# Gripping an Arginine: Questions for a Three-Helix Binder

One arginine stands out on this target: a long, positively charged side chain in a loop, beside a helix with a small, greasy face. What should a binder put against each? The target is an ADP-ribosyltransferase from Godonkavirus, possibly one domain of it. The binder is a 78-residue minibinder. All structures and binding outcomes here are computed estimates, and only experiments could confirm them.

Target sequence: MTFYRKQGDMFSEHADAYAHGVNTMGRMGAGVAKIVADTWPECRDAYIAMCAHGFNPGETYAWRSDTGIWVYNVASQRFPGRDARLYWLKDGLEDMYLHARGNLVKSISMPVIGGGIGGLDPNDCITTIENVAAQYPDVTTTVWEY

Starting binder, the first reference: KKKPPEEMTKVEKMLAMIEEYDKVEDGIASGELKDAEEIKRRAREKMNEEAGMDDEGLRERFDKVLEIVIEQAFEAAQ

A model of the two together, with the target as the first chain:
């Protein structure tokens, strides 16, 4: 079994990588994205540059910290706010897992991407994450519900 | 410190846009900014003057995100 659901702060446990949902407009102003921006300002700066030069919903931008932790910026929506789409989430997660396999990432923690500020039904988001994660059983996936 | 708008890169313009979103959000949260239409007008003028906003894609992006930021900031201030 390589898929887990946990309650609480996703940053309270070590993982090789952390994933979160982003828009493609360059704003990490709320939710987990704000925590990511505060924790890794260089990730935020790189994300903004990606948005300026061409970053599309359904894509993931992988950023690596100076300690070797990966941050996956999963473009689950175009605009801030209630704009998440399950097909963008699905495509972005597939992009993420392909990168993880190619880079020896063995564990990924994430929130219920798309289910909070993004406006999707959290159960649909969890089902989507679980279905994609099942194709990559070598990666331990933990979805954190707050 | 300010570059002329014609010398700014797309990344620099986007950073200026994001800074303006933050200022608008903060101004609404503090109660300094109260009139949504005036906030939009002044923010658009400022971006035209400081960043040039001649790229239709960037201008459209700014307008849409600014609307969302204003709406969310007023909701949070209630």

The arginine is the target's R27. In the starting model, the binder's helix 1 runs past it and along the target's I48, A49, C51 and A52, while helix 3 covers M25, F79 and P80. Each mutant below is compared with the reference, the best design so far.

## Helix 1 at R27, helix 3 at F79

On the binder's helix 1, I18 touches the target's G26 and I48, and Y21 lies against R27. Can you tell me whether the mutant with I to F at position 18 and Y to Q at position 21 is better, worse or the same at binding?

Much worse, by prediction. F18 still reaches G26 and I48 and adds R27, but Q21 scarcely meets R27. Losing the aromatic ring there may be part of the cost, though the pair can't be separated.

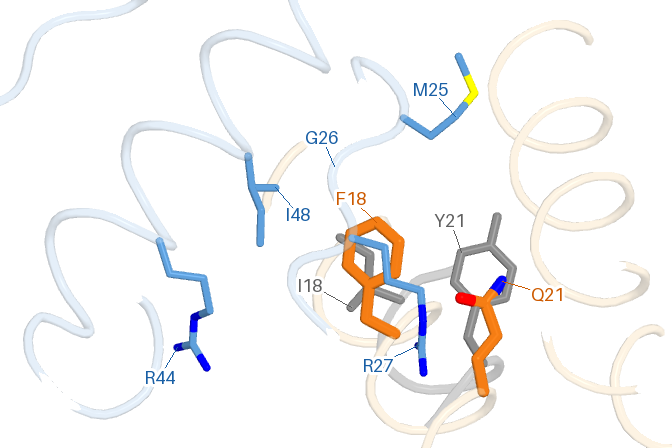
Close-up of I to F at position 18 and Y to Q at position 21, old side chains gray and new ones orange, with the target's M25, G26, R27, R44 and I48 in blue. Dashes in these pictures mark polar contacts in a single prediction; some don't hold up in repeat predictions, and the text doesn't count them.

Y21 again, still lying against the target's R27: Y to F at position 21, keep or toss?

Toss; predicted binding worsens. F21 keeps its ring on R27, so contact alone doesn't explain the drop. The one thing missing is the hydroxyl, which suggests that a polar group is useful here.

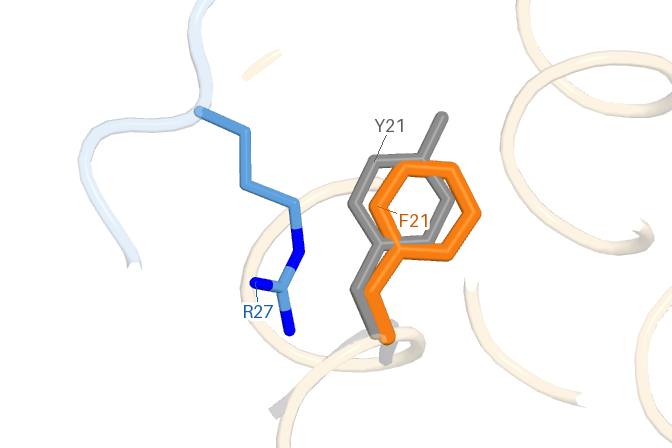
Close-up of Y to F at position 21, with the target's R27.

On helix 3, the binder's I68 nestles against the target's F79 and P80. Does the mutant with I to Y at position 68 hold on more tightly?

Seemingly not; its predicted grip loosens badly. Y68 touches P80 and G81 but leaves F79. The larger, more polar side chain probably fits this greasy spot less well.

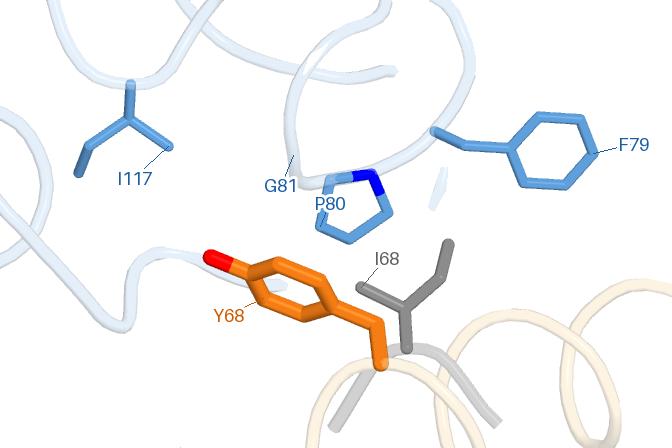
Close-up of I to Y at position 68, with the target's F79, P80, G81 and I117.

## Along helix 1, from C51 to R27

The binder's M14 sits on the target's I48, C51 and A52, and Y21 on R27. What does a double substitution, M to Y at position 14 with Y to W at position 21, do to the strength of the complex?

Nothing notable, by prediction, so the reference stays. Y14 gives up I48 but gains M25, including a side-chain hydrogen bond to its backbone, and W21 still covers R27. Gains and losses may cancel, and neither change can be judged alone.

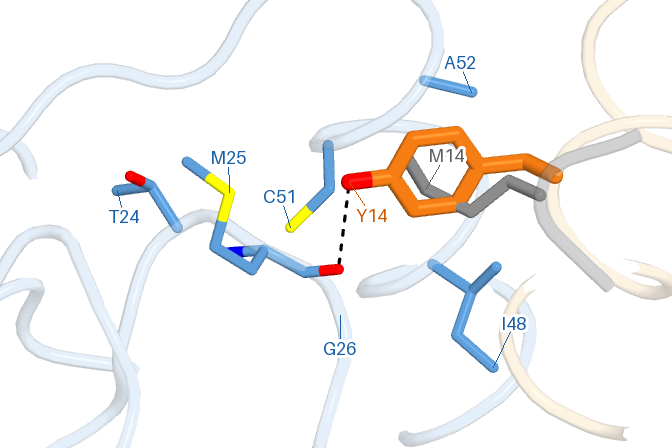
Close-up of M to Y at position 14, with the target's T24, M25, G26, I48, C51 and A52.

Two acids on the binder, D22 and E25, each form a salt bridge with the target's R27. Would D to E at position 22 together with E to A at position 25 strengthen the grip?

No, the pair is predicted to weaken it. E22 keeps its salt bridge, while the short, uncharged A25 hardly meets R27. The lost charge is the likelier cause, but the longer acid at position 22 isn't cleared.

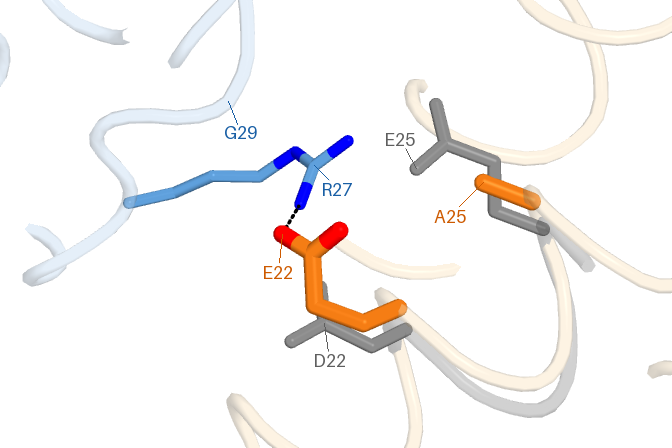
Close-up of D to E at position 22 and E to A at position 25, with the target's R27 and G29.

The binder's T9, in a loop, has no steady contact with the target, and L15 rests on I48. Any binding penalty from T to N at position 9 with L to K at position 15?

None; the pair is a predicted bonus, and both substitutions join the reference. K15 stays against I48 and forms a salt bridge with the target's D45. That opposite-charge pairing is a plausible source of the gain. N9 touches nothing steadily, but its share is untested.

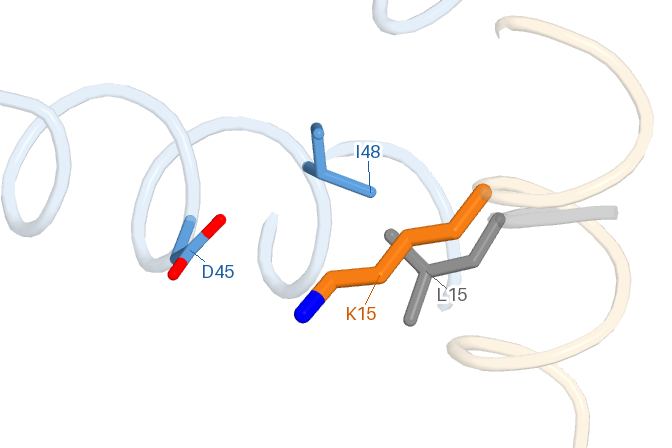
Close-up of L to K at position 15, with the target's D45 and I48.

Now D22 alone, with its salt bridge to the target's R27. Is the mutant with D to I at position 22 better, worse or the same?

Much worse, according to the model. I22 has no steady contact with the target. A greasy side chain can't pair with R27's positive charge, which probably accounts for much of the loss.

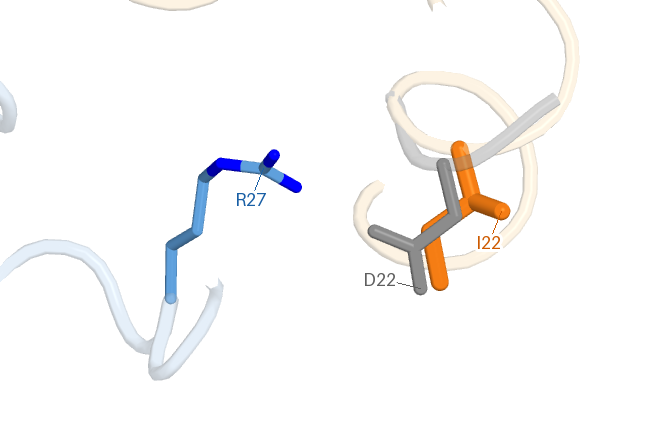
Close-up of D to I at position 22, with the target's R27.

## Helix 2, and the middle of helix 1

The binder's R41, on helix 2, has no steady contact with the target. R to K at position 41: keep or toss, binding-wise?

Either; predicted binding is about unchanged. K41 touches nothing steadily either, and the positive charge is kept, so a flat result is unsurprising. The reference stays as it is.

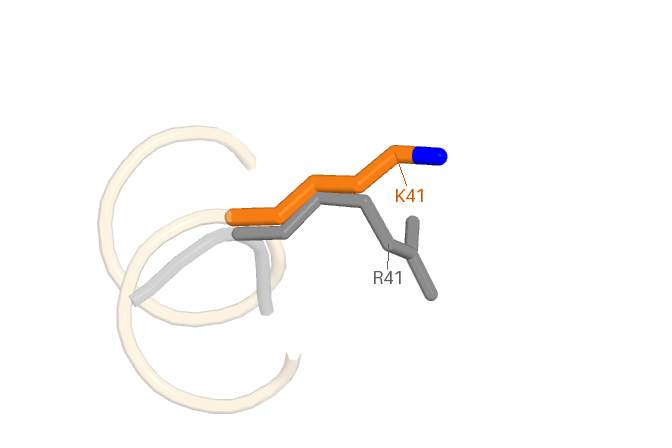
Close-up of R to K at position 41, where no target residue is close enough to be drawn.

Back to Y21 on the target's R27. Does the mutant with Y to I at position 21 hold on more tightly?

Seemingly not; the predicted grip loosens. I21 still touches R27, and K15 now also lies against D45, yet the result is worse. Isoleucine has neither ring nor hydroxyl, which may make it a poorer partner for a charged side chain.

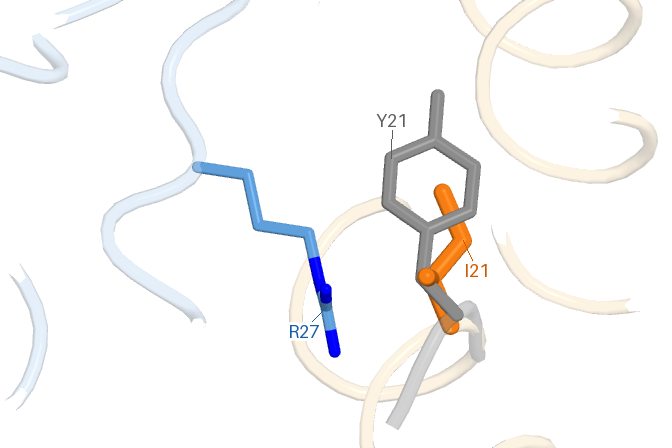
Close-up of Y to I at position 21, with the target's R27.

M14 still sits on the target's I48, C51 and A52. What does M to P at position 14 do to the strength of the complex?

It weakens it greatly, by prediction. The model can't place this mutant reliably against the target, so there are no contacts to interpret. Proline tends to disrupt a helix when placed within it, a likely reason for the trouble.

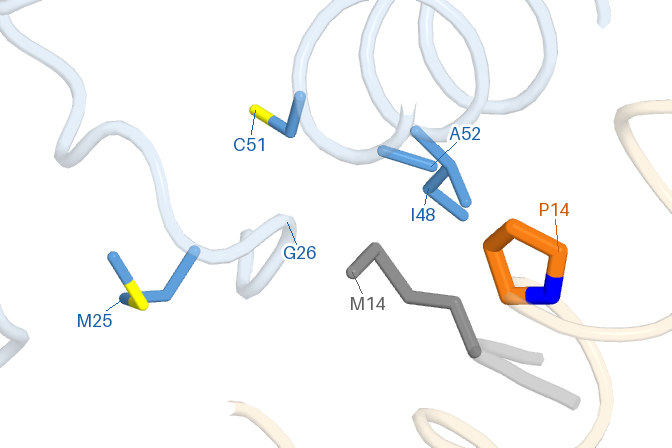
Close-up of M to P at position 14, with the target's M25, G26, I48, C51 and A52.

The binder's I18 rests on the target's G26 and I48. Would I to N at position 18 strengthen the grip?

Yes, the model expects stronger binding, and N18 joins the reference. Its side chain hydrogen-bonds to the backbone of G26 and to R27, and its own backbone also bonds to R27. K15 now lies against D45 too. A polar side chain seems to suit this loop better than a greasy one.

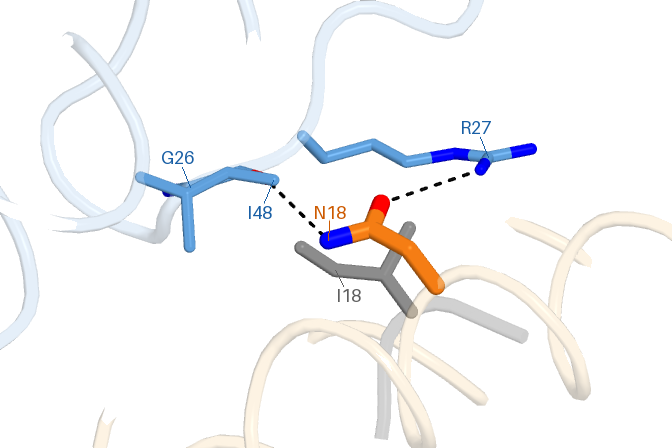
Close-up of I to N at position 18, with the target's G26, R27 and I48.

## The I48 and A52 surface and its edges

M14 covers the target's I48, C51 and A52. Any binding penalty from M to F at position 14?

Yes, a predicted penalty. F14 touches the same three residues, so its own contacts don't explain the result. Nearby, the binder's R61 trades its hydrogen bond to the backbone of C51 for one to T24. Perhaps the stiffer ring fits less comfortably than flexible methionine.

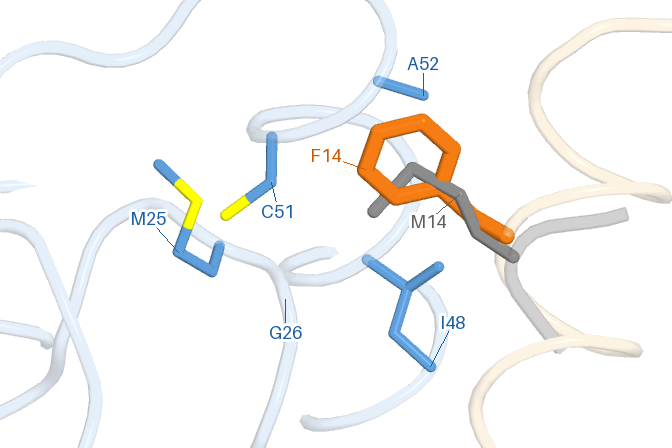
Close-up of M to F at position 14, with the target's M25, G26, I48, C51 and A52.

And from the same M14, on the same three target residues, is the mutant with M to S at position 14 better, worse or the same?

Worse, by prediction. S14 only grazes I48 and A52, and the binder's K10 loses its contact and hydrogen bond with A52. A small, polar side chain probably leaves this greasy surface poorly covered.

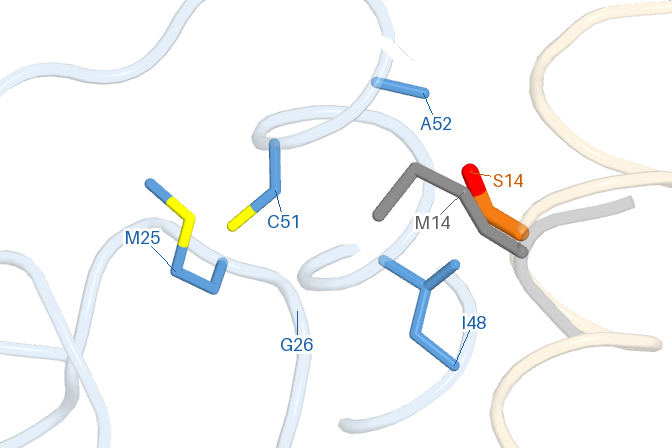
Close-up of M to S at position 14, with the target's M25, G26, I48, C51 and A52.

On helix 3, the binder's Q72 only grazes the target's G81 and I117. Q to T at position 72: keep or toss?

Either; binding is predicted to stay about level, and the reference is unchanged. T72 has no steady contact, and there was little to lose.

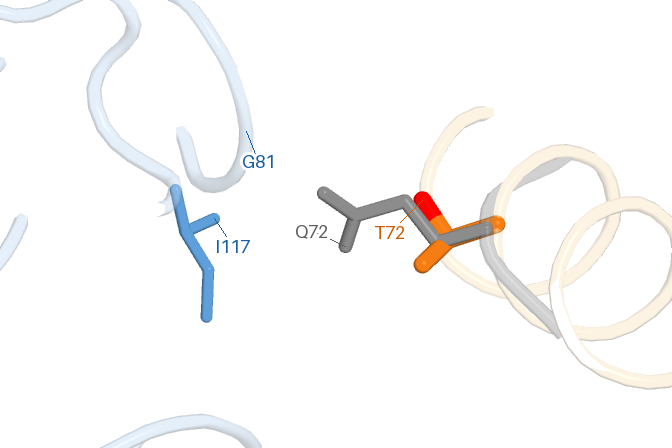
Close-up of Q to T at position 72, with the target's G81 and I117.

The binder's V11 lies against the target's A49. Does the mutant with V to K at position 11 hold on more tightly?

Seemingly not; its grip is predicted to loosen severely. K11 still touches A49, so the contact list doesn't show the loss. A likely reason is that a charged side chain sits poorly against a small, greasy residue.

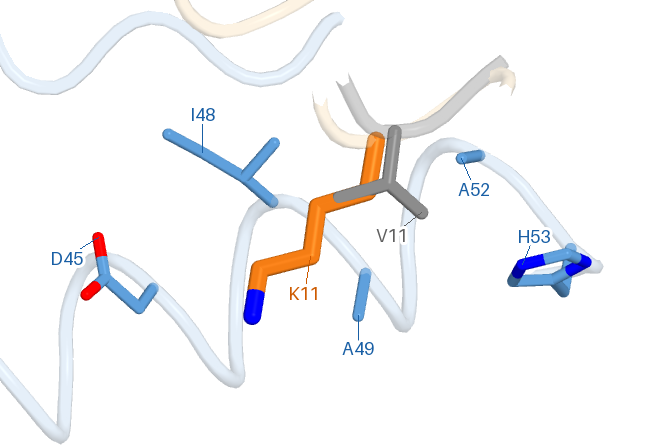
Close-up of V to K at position 11, with the target's D45, I48, A49, A52 and H53.

The reference's N18 hydrogen-bonds with the target's G26 and R27. What does N to Y at position 18 do to the strength of the complex?

It weakens it, by prediction. Y18 touches more of the target (G26, R27, M28, R44 and I48) and hydrogen-bonds to the backbone of M28. But N18's bonds to G26 and R27 are gone, and the wider contact apparently doesn't repay them.

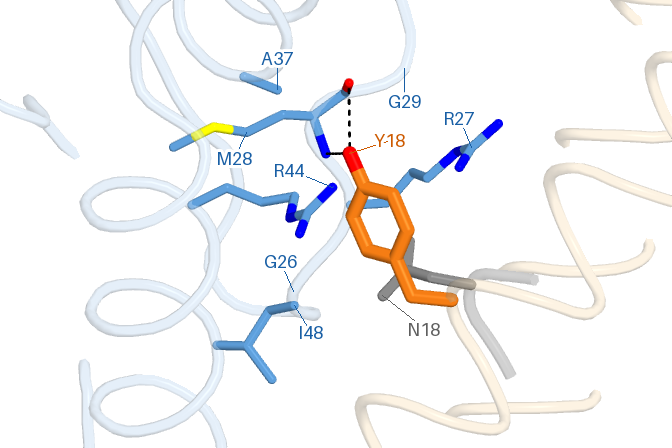
Close-up of N to Y at position 18, with the target's G26, R27, M28, G29, A37, R44 and I48.

## Helix 3 beside M25

The binder's R61 lies on the target's M25 and hydrogen-bonds to the backbone of C51, while I68 covers F79 and P80. Would R to W at position 61 with I to M at position 68 strengthen the grip?

No, the pair is predicted to weaken it greatly. W61 touches M25 and C51 and bonds to M25's backbone, but M68 keeps only F79. Elsewhere, M14 loses C51 and V65 loses P80. The helix 3 contacts seem disturbed, though neither substitution can be blamed alone.

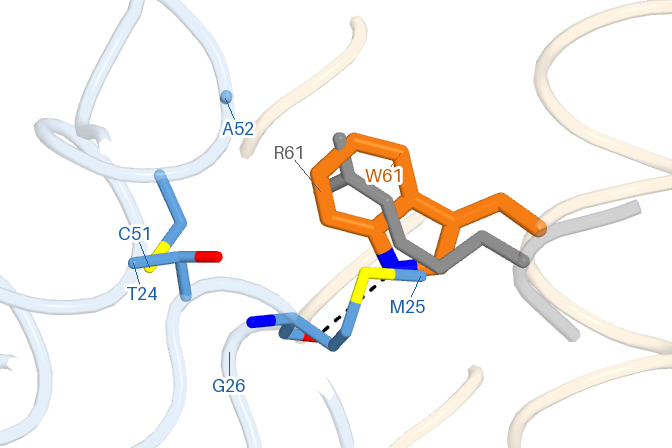
Close-up of R to W at position 61, with the target's T24, M25, G26, C51 and A52.

E25 holds its salt bridge with the target's R27, and R61 its contacts with M25 and C51. Any penalty from E to K at position 25 with R to Q at position 61?

None to speak of, and no bonus either: predicted binding is about the same. K25 can't pair with R27, but hydrogen-bonds to the backbone of G29. Q61 stays on M25 and bonds to its backbone instead of C51's. These new bonds may offset the lost ones.

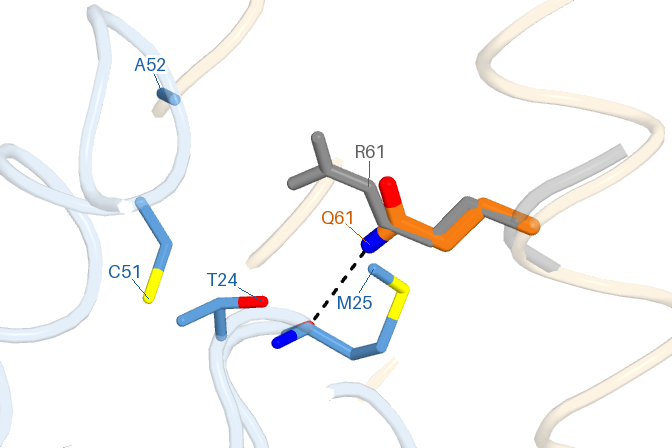
Close-up of R to Q at position 61, with the target's T24, M25, C51 and A52.

So which design stands at the end? The reference with N9, K15 and N18, predicted to bind far better than the starting design, with a confidently modelled interface.

Final binder: KKKPPEEMNKVEKMKAMNEEYDKVEDGIASGELKDAEEIKRRAREKMNEEAGMDDEGLRERFDKVLEIVIEQAFEAAQ

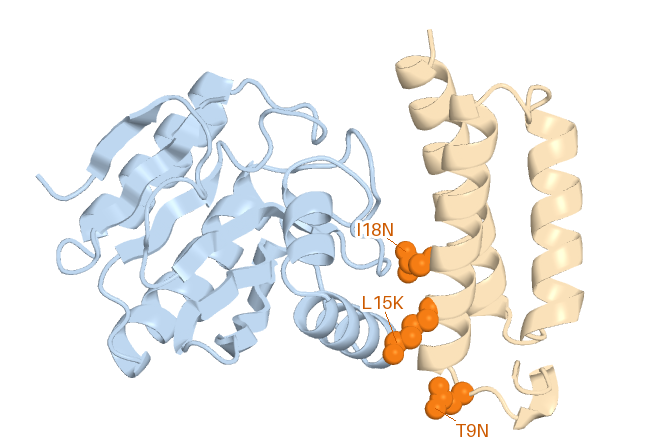
The whole final complex, target pale blue and binder pale orange, with the side chains that differ from the start as orange spheres.

## What this target wants from a binder

What do the predictions favor around R27? An acid at position 22, where isoleucine costs a great deal; aspartate is the safe choice, since glutamate was tried only alongside a second change. At position 21 they favor tyrosine, an aromatic ring with a polar group. Phenylalanine and isoleucine both do worse, and tryptophan holds level only alongside Y14. Position 25 is less settled: glutamate works, alanine and lysine each came with another change, and only the lysine pair held level.

And beside it? Asparagine at position 18, bonding to G26 and R27, is favored over both isoleucine and the bulkier tyrosine. Lysine at position 15 can answer D45's negative charge, though its gain arrived together with N9.

What about the greasy surface? Position 14 favors flexible methionine; serine and phenylalanine do worse, and proline far worse. Position 11 wants a small, greasy side chain such as valine, not a lysine. Position 68 favors isoleucine against F79 and P80, and tyrosine is costly there. Arginine serves well at position 61, with glutamine a possible stand-in.

Where is there freedom? Probably at positions 41 and 72, which have little or no contact with the target, although only one mild substitution was tried at each.

The broader lesson is to match character before adding bulk: acids and polar groups for R27 and its loop, compact greasy side chains for the helix and for F79 and P80. More contact, on its own, doesn't predict a better binder.